A glutamate, with two aspartates nearby, formed an acidic patch in the binding site on ribonuclease H from Strongyloidea, an enzyme that cleaves the RNA strand of RNA–DNA hybrids. The starting design was a 72-residue minibinder that laid two helices across this site. All structures and outcomes here were model predictions, and none came from an experiment.

Target sequence: MYVIILKAGYGVYWGSGHTDNTCGPVHGAATNNRGELLAVDVALKQAINKQMGCIIVRTDSQLLMKSMDTYMDTWKRNSWKTSTGGDVKNQDLLRSIDESSRRIHVKFEYVPGHSGDVGNDAADELARRGAQMYRSNGS

Starting binder: QSPAEELRQDIRDAAAYVKRRARGYSPAERRAMYIDNAEQLRDAPDAMGVILSDAEVARIVRRIERIDNGLD

Here is the predicted structure of the unmutated complex.
């Protein structure tokens, strides 16, 4: 049996020069969706640790938006099963995000890709840097 | 308009996201992401009983890859 670990990174951008700007590798089933979910999970935990009242999460991932706005309630009701009876992917991160959302007010806002949004571009660069850490010799 | 067309559009949108975010990945890694996204969307609660076979997923992904190669 072969286990394939895919490379992925995540990025969290708060603003230019912000000390909480963070990047890193994505572990497990390293997909683009997992990278987005890990960035959200990291950002929520940073905000809770700093005792922030609310945050706005901006993303260009439509699947993330659907997961938070539409699918979450169904998954919680059906014990995190897909329509075919399999386990919902990334439910470790999805459950963690749901838990955090009960402790801090989170608003999700969609940003179209290729819109020239400086923050979205900066988060994308951090995620690419995080993906390089997956292969990094600087362990 | 139709549920099947909405699912196919969602798959194309997820592929566009991969193209923006996965420039450092190999073509094989990107293909795996295109397939993973298509499968998740096919299995999602709002797919409304739309049937999209593995062969149809592969066809959609091959078309995405042709466009991806032409844009790289």
């Amino acid at each position: 049996m072969y286990v394939i670990i895919l490379k992925a990174g995540y990025g969290v951008y708060w603003g230019s020069g912000h000390t909480d700007n963070t990047c890193g590798p994505v572990h497990g089933a390293a997909t683009n969706n997992r990278g987005e979910l890990l960035a959200v999970d990291v950002a929520l935990k940073q905000a809770i640790n700093k005792q922030m009242g609310c945050i706005i999460v901006r993303t260009d991932s439509q699947l993330l938006m659907k997961s938070m706005d539409t699918y979450m309630d169904t998954w919680k009701r059906n014990s995190w099963k897909t329509s075919t009876g399999g386990d919902v992917k990334n439910q470790d991160l999805l459950r963690s995000i749901d838990e955090s959302s009960r402790r801090i007010h989170v608003k999700f806002e969609y940003v179209p890709g290729h819109s020239g949004d400086v923050g979205n571009d900066a988060a994308d660069e951090l995620a690419r840097r995080g993906a390089q850490m997956y292969r990094s010799n600087g362990s | 308009q139709s549920p099947a067309e909405e699912l196919r559009q969602d798959i194309r949108d997820a592929a566009a996201y991969v193209k923006r975010r996965a420039r450092g990945y190999s073509p094989a890694e990107r293909r795996a992401m295109y397939i993973d996204n298509a499968e998740q969307l096919r299995d999602a609660p709002d797919a409304m009983g739309v049937i999209l076979s593995d062969a149809e997923v592969a066809r959609i992904v091959r078309r995405i890859e042709r466009i991806d190669n032409g844009l790289d």

Every replacement was made in the binder, and each trial was built on and compared with the template, the best design up to that point.

## Trial 1

R20I+L41H altered both helices. Binder Arg20 had formed a salt bridge and a backbone hydrogen bond with target Asp60 and rested on Gly113 and His114, while binder Leu41 lay against target Leu63. With this pair, predicted binding came out weaker than the template's. No reliable pose emerged. Losing either the charge pair or the hydrophobic contact could have been responsible.

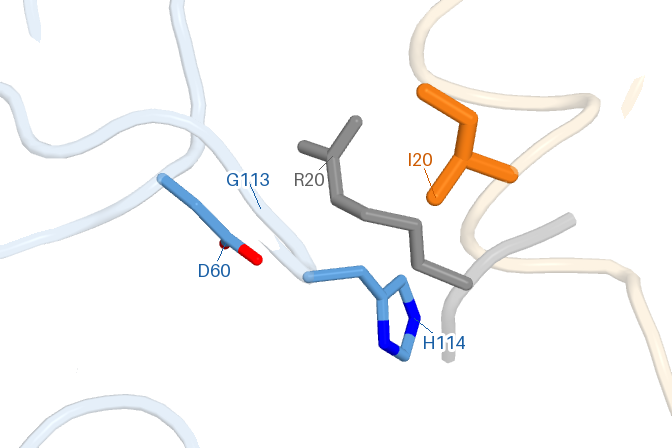
R20I near target Asp60, Gly113 and His114, with the old side chain gray, the new one orange and target residues blue. Dashes in these pictures mark polar contacts in a single prediction; the text follows the consensus of the predictions, so the two can differ.

## Trial 2

D36I+E39S removed acids from the second helix. Binder Asp36 had touched target Thr31 and paired with Lys89, which binder Glu39 only grazed. The variant was predicted to bind less strongly. Its placement was uncertain, but neither new side chain could have balanced the lysine's charge.

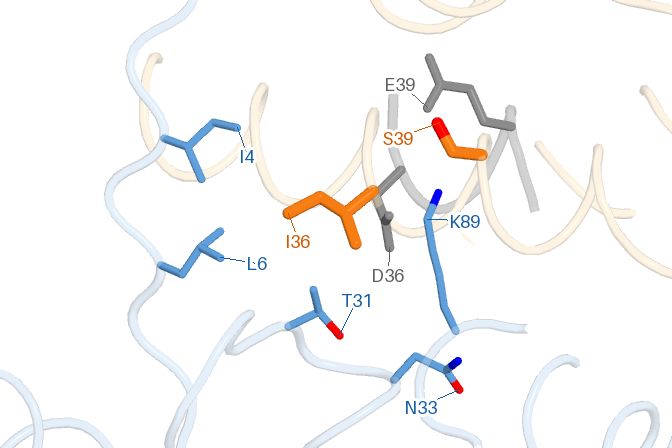
D36I+E39S near target Thr31, Asn33 and Lys89.

## Trial 3

E29A+D36S shortened binder Glu29, which brushed target Leu6, Lys7 and Arg135, and binder Asp36, the partner of target Thr31 and Lys89. Binding was predicted to fall below the template's. No pose could be trusted, though serine may have been too short and uncharged to stand in for aspartate.

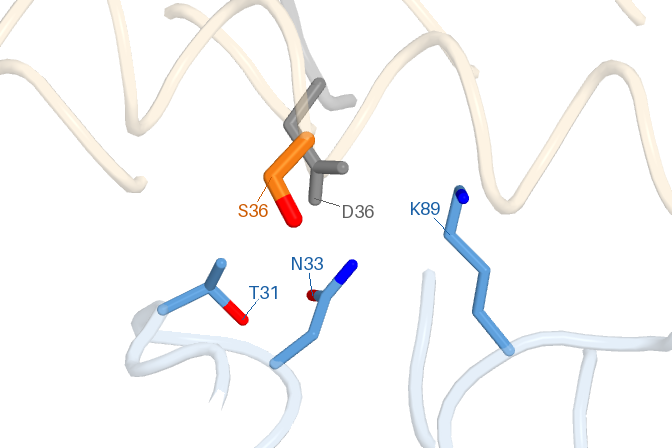
D36S near target Thr31, Asn33 and Lys89.

## Trial 4

E29N+M33K changed binder Glu29 again, along with binder Met33, which lightly touched target Lys7, Ala30, Thr31 and Asn32. If made, these replacements would be expected to compromise binding. The model settled on no pose. A shift toward positive charge may have been unwelcome beside target Lys7.

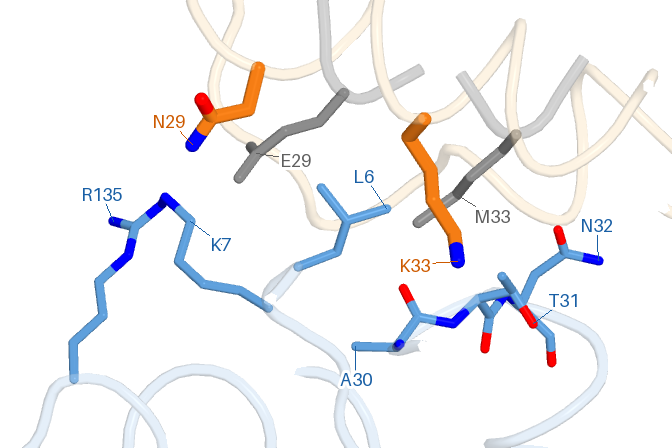
E29N+M33K laid onto the earlier pose, near target Leu6, Lys7, Asn32 and Arg135.

## Trial 5

N37T+D43L replaced binder Asn37, hydrogen-bonded to target Asn32 and Asn33, and binder Asp43, which lay on target Thr82 and made a backbone hydrogen bond with Ser83. Computed binding came out about equal, and the template stayed. Without a dependable pose, the apparent tolerance went unexplained.

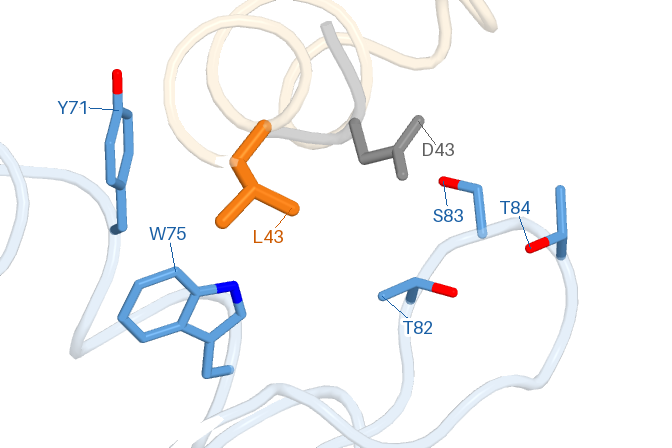
D43L near target Trp75, Thr82 and Ser83.

## Trial 6

D10W+Y17T changed the first helix. Binder Asp10 had paired with target Lys66. Binder Tyr17 had rested against target Asn32, Glu36, Asp60 and Ser61, hydrogen-bonding to the glutamate. The variant was expected to bind less well, and its pose was unresolved. Tryptophan could not keep the salt bridge, and threonine likely lacked the ring's reach.

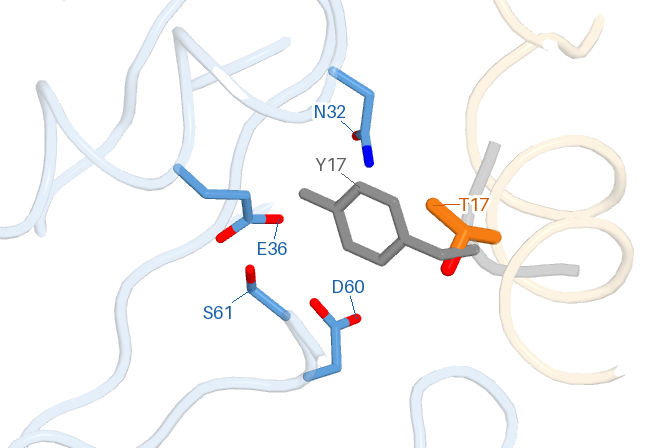
Y17T near target Asn32, Glu36, Asp60 and Ser61.

## Trial 7

V18F+E39L put larger or greasier groups at the interface's margin, where binder Val18 skimmed target Asn32 and binder Glu39 skimmed target Lys89. Predicted binding was weaker than the template's. No firm pose was available, but these polar neighbors plausibly offered hydrophobic groups little.

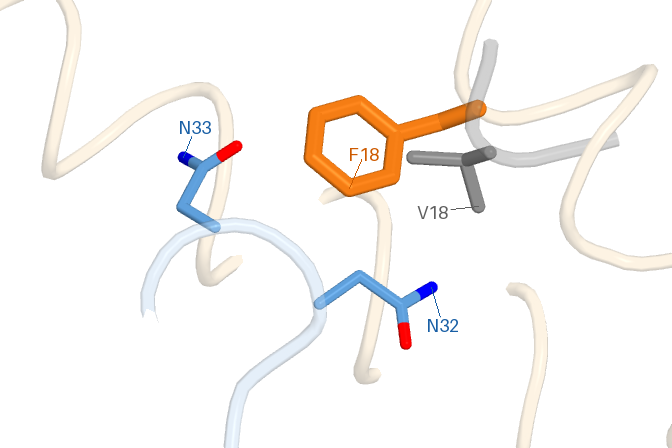
V18F near target Asn32 and Asn33.

## Trial 8

A44D added a charge where binder Ala44 had sat against target Tyr71. Making it was predicted to impair binding. The variant could not be placed with confidence. A carboxylate pressed against an aromatic ring would likely shed water without gaining a partner.

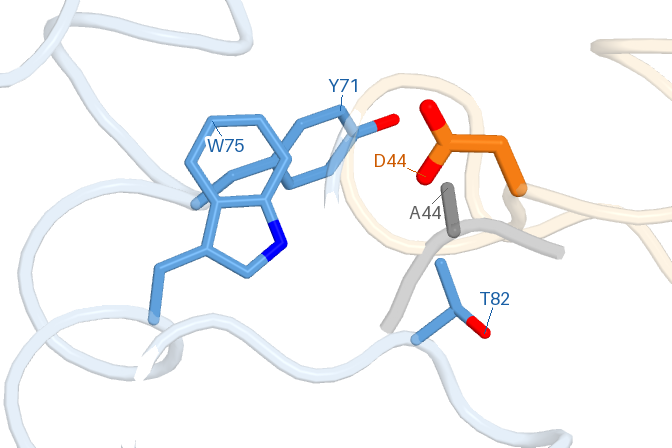
A44D laid onto the earlier pose, near target Tyr71, Trp75 and Thr82.

## Trial 9

Y17V+E39T removed the binder ring that hydrogen-bonded to target Glu36 and the binder acid just reaching target Lys89. With both, modelled binding came out weaker, with no convincing pose. Valine offered neither the ring's surface nor a hydrogen-bond donor, though the replacement at 39 may have contributed.

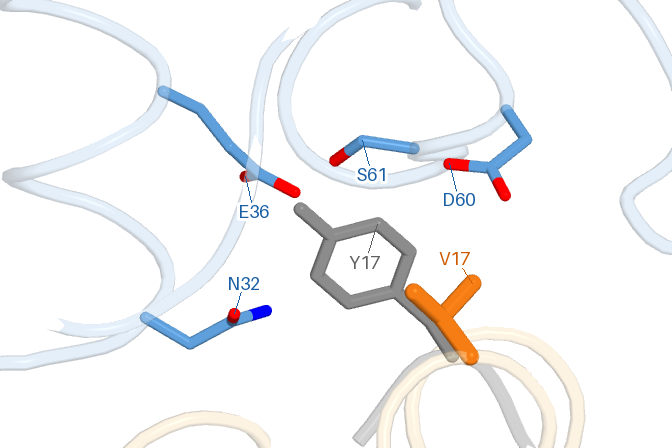
Y17V near target Asn32, Glu36, Asp60 and Ser61.

## Trial 10

Q40A trimmed binder Gln40, which had made only glancing contact with target Asn33, Leu63 and Lys89. The variant was predicted to bind more strongly, and it became the template.

Ala40 settled on target Leu63 and the pose shifted. Binder Met33 now met target Asn32, while binder Asp36 hydrogen-bonded to target Thr31 and touched Asn33. Some contacts went, including binder Asn37's hydrogen bond to target Asn32. A nonpolar side chain seemed to suit the leucine better than an amide did.

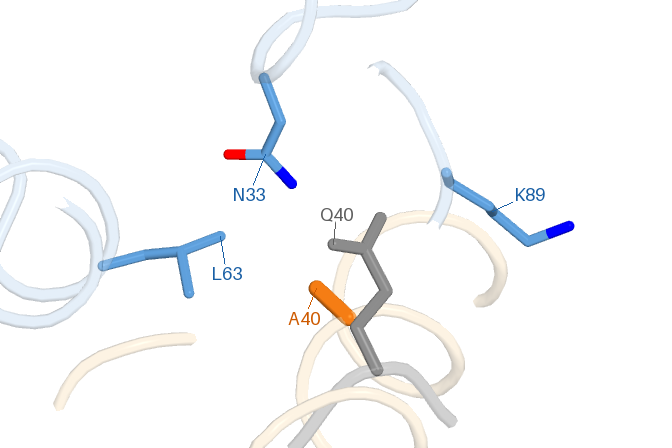
Q40A near target Asn33, Leu63 and Lys89.

## Trial 11

A22G+I51V shrank binder Ala22, which had no lasting target contact, and binder Ile51, a loop residue resting on target Ser83. Predicted binding exceeded the template's, and both replacements were carried forward. Val51 still touched target Ser83 and Gly22 still had no steady partner, so the contacts did not explain the gain.

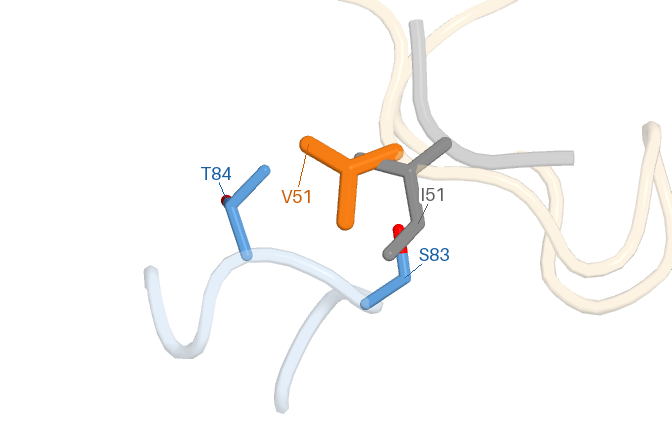
I51V near target Ser83 and Thr84.

## Trial 12

Y25A+D36N changed binder Tyr25, by now only grazing target Arg128, and binder Asp36, which hydrogen-bonded to and lay against target Thr31 and Asn33. Together they were expected to damage binding severely. No credible pose remained. Asparagine kept aspartate's shape but exchanged a charged oxygen for a donor group, which may have upset those bonds; the lost ring could also have mattered.

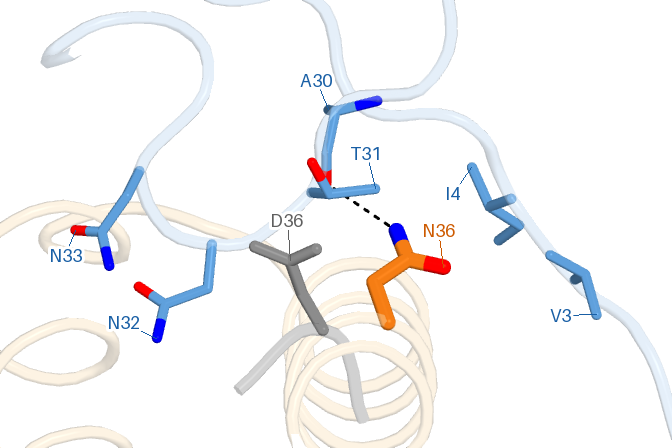
D36N near target Thr31, Asn32 and Asn33.

## Trial 13

A40L enlarged the binder alanine lying on target Leu63. Predicted binding came out about level, and alanine was retained. Leu40 reached target Asn33 as well as Leu63, and binder Leu41 also met that leucine, but binder Arg21 and Glu29 lost packing on target Asp124 and Leu6, respectively. Nonpolar character appeared to matter more here than size.

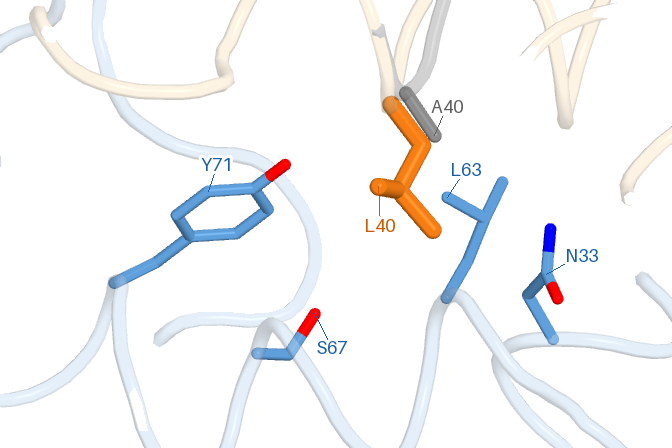
A40L near target Asn33, Leu63, Ser67 and Tyr71.

## Trial 14

Y17F removed only the hydroxyl of binder Tyr17, which hydrogen-bonded to target Glu36 while the ring lay against Asn32, Glu36 and Ser61. The variant was predicted to bind far less strongly. Its pose was uncertain, but this lone replacement suggested that a ring was not enough: the acidic patch seemed to need a donor too.

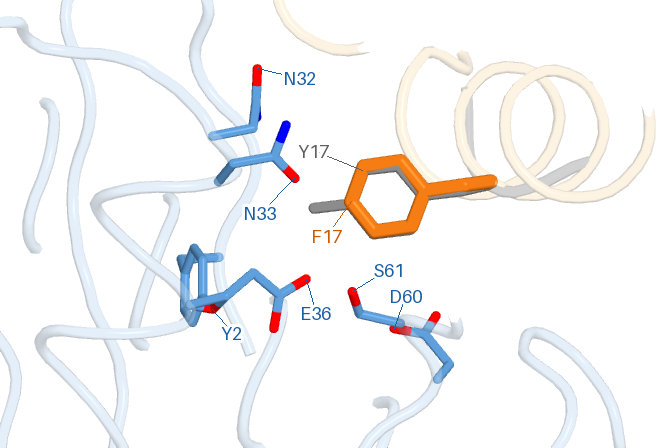
Y17F laid onto the earlier pose, near target Asn32, Glu36, Asp60 and Ser61.

## Trial 15

Y34W+P45M replaced binder Tyr34, which had no steady target partner, and binder Pro45, which sat against target Tyr71, Thr74 and Trp75. Binding was predicted to be far stronger, and the variant became the template.

Neither new side chain held a lasting target contact. Instead, binder Asp43 left target Trp75 and Thr82 for a salt bridge with Lys89, and binder Asp46 gained packing on target Thr82 and a hydrogen bond to the Ser83 backbone. Proline restricts the backbone, so its removal may have let the end of the second helix reseat, but neither replacement was tried alone.

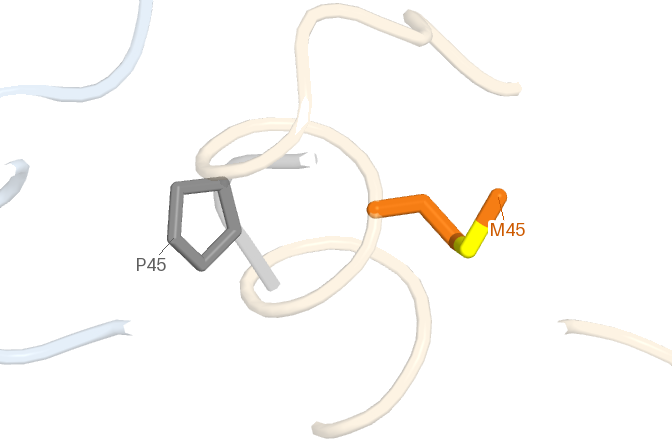
P45M with the old binder laid onto the new pose, where no target residue was close enough to draw.

## Trial 16

D36H changed only binder Asp36, still hydrogen-bonded to target Thr31 and Asn33. If made, it would be expected to weaken binding greatly. No pose was reliable. Every variant lacking this aspartate had fared worse, suggesting that the spot favored a compact, charged hydrogen-bond acceptor.

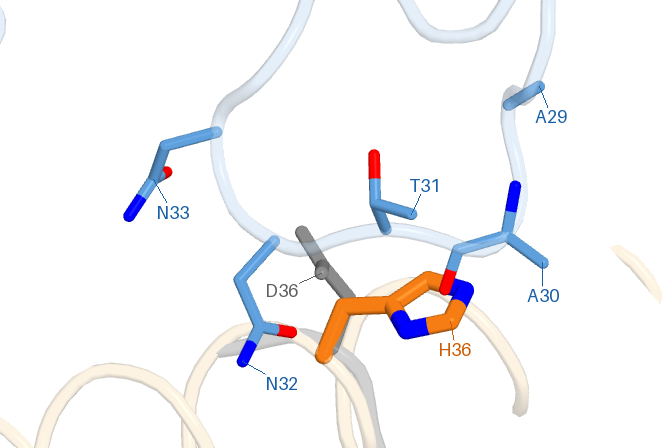
D36H near target Thr31, Asn32 and Asn33.

## Trial 17

Y17W+E29R replaced binder Tyr17, now hydrogen-bonded to the target Asn32 backbone as well as Glu36, and binder Glu29, which lay on target Lys7. Computed binding came out about equal, so the template stood.

Trp17 covered target Asn32, Asn33, Glu36, Asp60 and Ser61 and hydrogen-bonded to Asp60. Arg29 merely brushed target Ala131, and binder Tyr25 lost a hydrogen bond to target Asn32. Unlike threonine, valine or phenylalanine, tryptophan combined a ring with a donor, which may explain its tolerance.

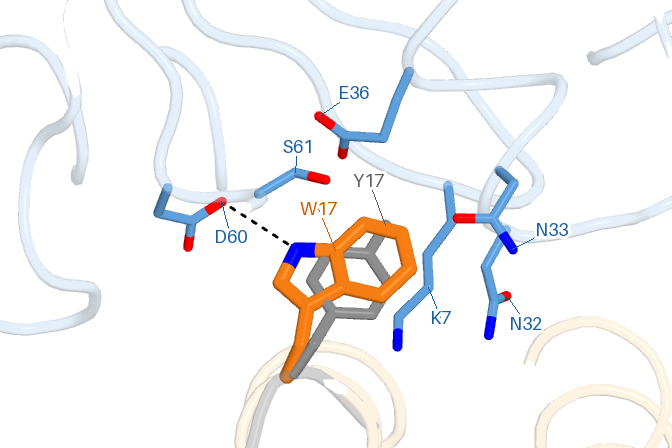
Y17W near target Asn32, Glu36, Asp60 and Ser61.

## Trial 18

N37Q+D43H changed binder Asn37, hydrogen-bonded to target Asn33, and binder Asp43, which held target Lys89 through a salt bridge and a hydrogen bond to its backbone. The variant was expected to bind less strongly.

Gln37 kept its bond. His43 retained the backbone bond and lay on target Val88 and Lys89, but the salt bridge vanished, as did binder Glu39's packing on that lysine. Reduced negative charge there was one possible cause, though the longer Gln37 could not be excluded.

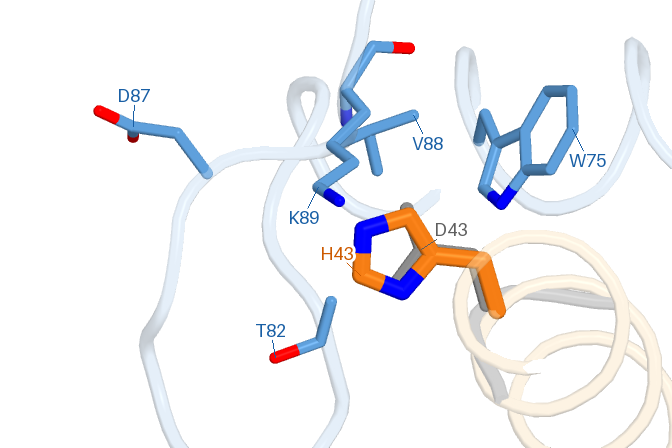
D43H near target Asp87, Val88 and Lys89.

## Trial 19

W34Y+D43E restored tyrosine at binder position 34, which had no steady target contact, and lengthened the binder acid paired with target Lys89. Predicted binding was on par with the template's, and neither replacement was kept.

Tyr34 also lacked a partner. Glu43 made the same contacts as histidine had, again without a salt bridge, so that bridge seemed dispensable, although the acidic charge may still have helped. Binder Arg21 and Tyr25 gained packing on target Ile4 and Leu6, respectively, while binder Tyr17 and Tyr25 lost hydrogen bonds to target Asn32 and binder Arg21 lost its bridge to target Asp124.

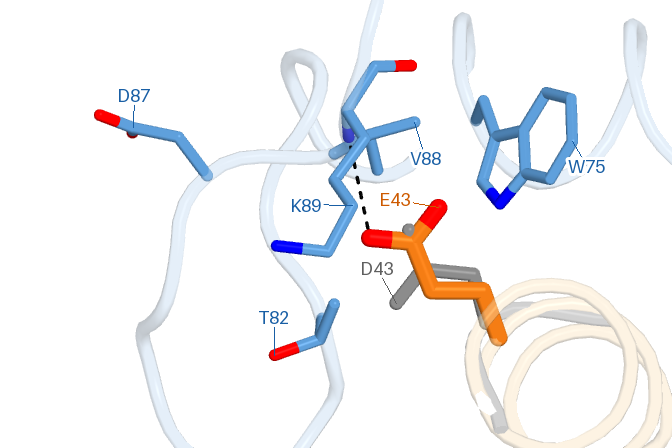
D43E near target Asp87, Val88 and Lys89.

## The final design

The best design came from trial 15 and carried A22G+Y34W+Q40A+P45M+I51V. It was predicted to bind far more strongly than the starting design, with a confidently modelled interface.

Final binder: QSPAEELRQDIRDAAAYVKRRGRGYSPAERRAMWIDNAEALRDAMDAMGVVLSDAEVARIVRRIERIDNGLD

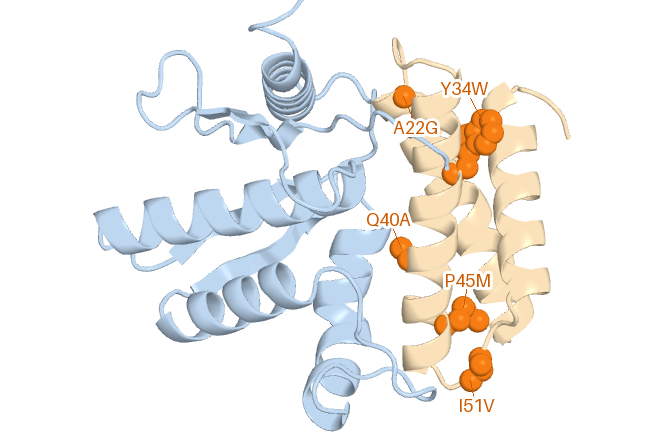
The whole final complex, with the target pale blue, the binder pale orange and side chains differing from the start as orange spheres.

## What the target favored

The predictions favored an aromatic hydrogen-bond donor at binder position 17, tyrosine or possibly tryptophan, facing target Glu36 and Asp60. Binder Arg20 and Arg21 supplied positive charge to that patch, with Arg21 also reaching target Asp124, although neither was tested alone. On the second helix, the predictions favored aspartate at binder position 36, against target Thr31 and Asn33, and nonpolar side chains at 40 and 44, beside target Leu63 and Tyr71.

Acids ringed the modelled interface: binder Glu6 and Asp10 paired with target Lys66, and binder Glu39 and Asp43 with target Lys89. The largest predicted gain came with residues that made no steady target contact themselves, so the seating of the helix probably mattered too. The predictions argued against a small or donor-free side chain at binder position 17, against replacing binder Asp36, and against placing an acid on target Tyr71.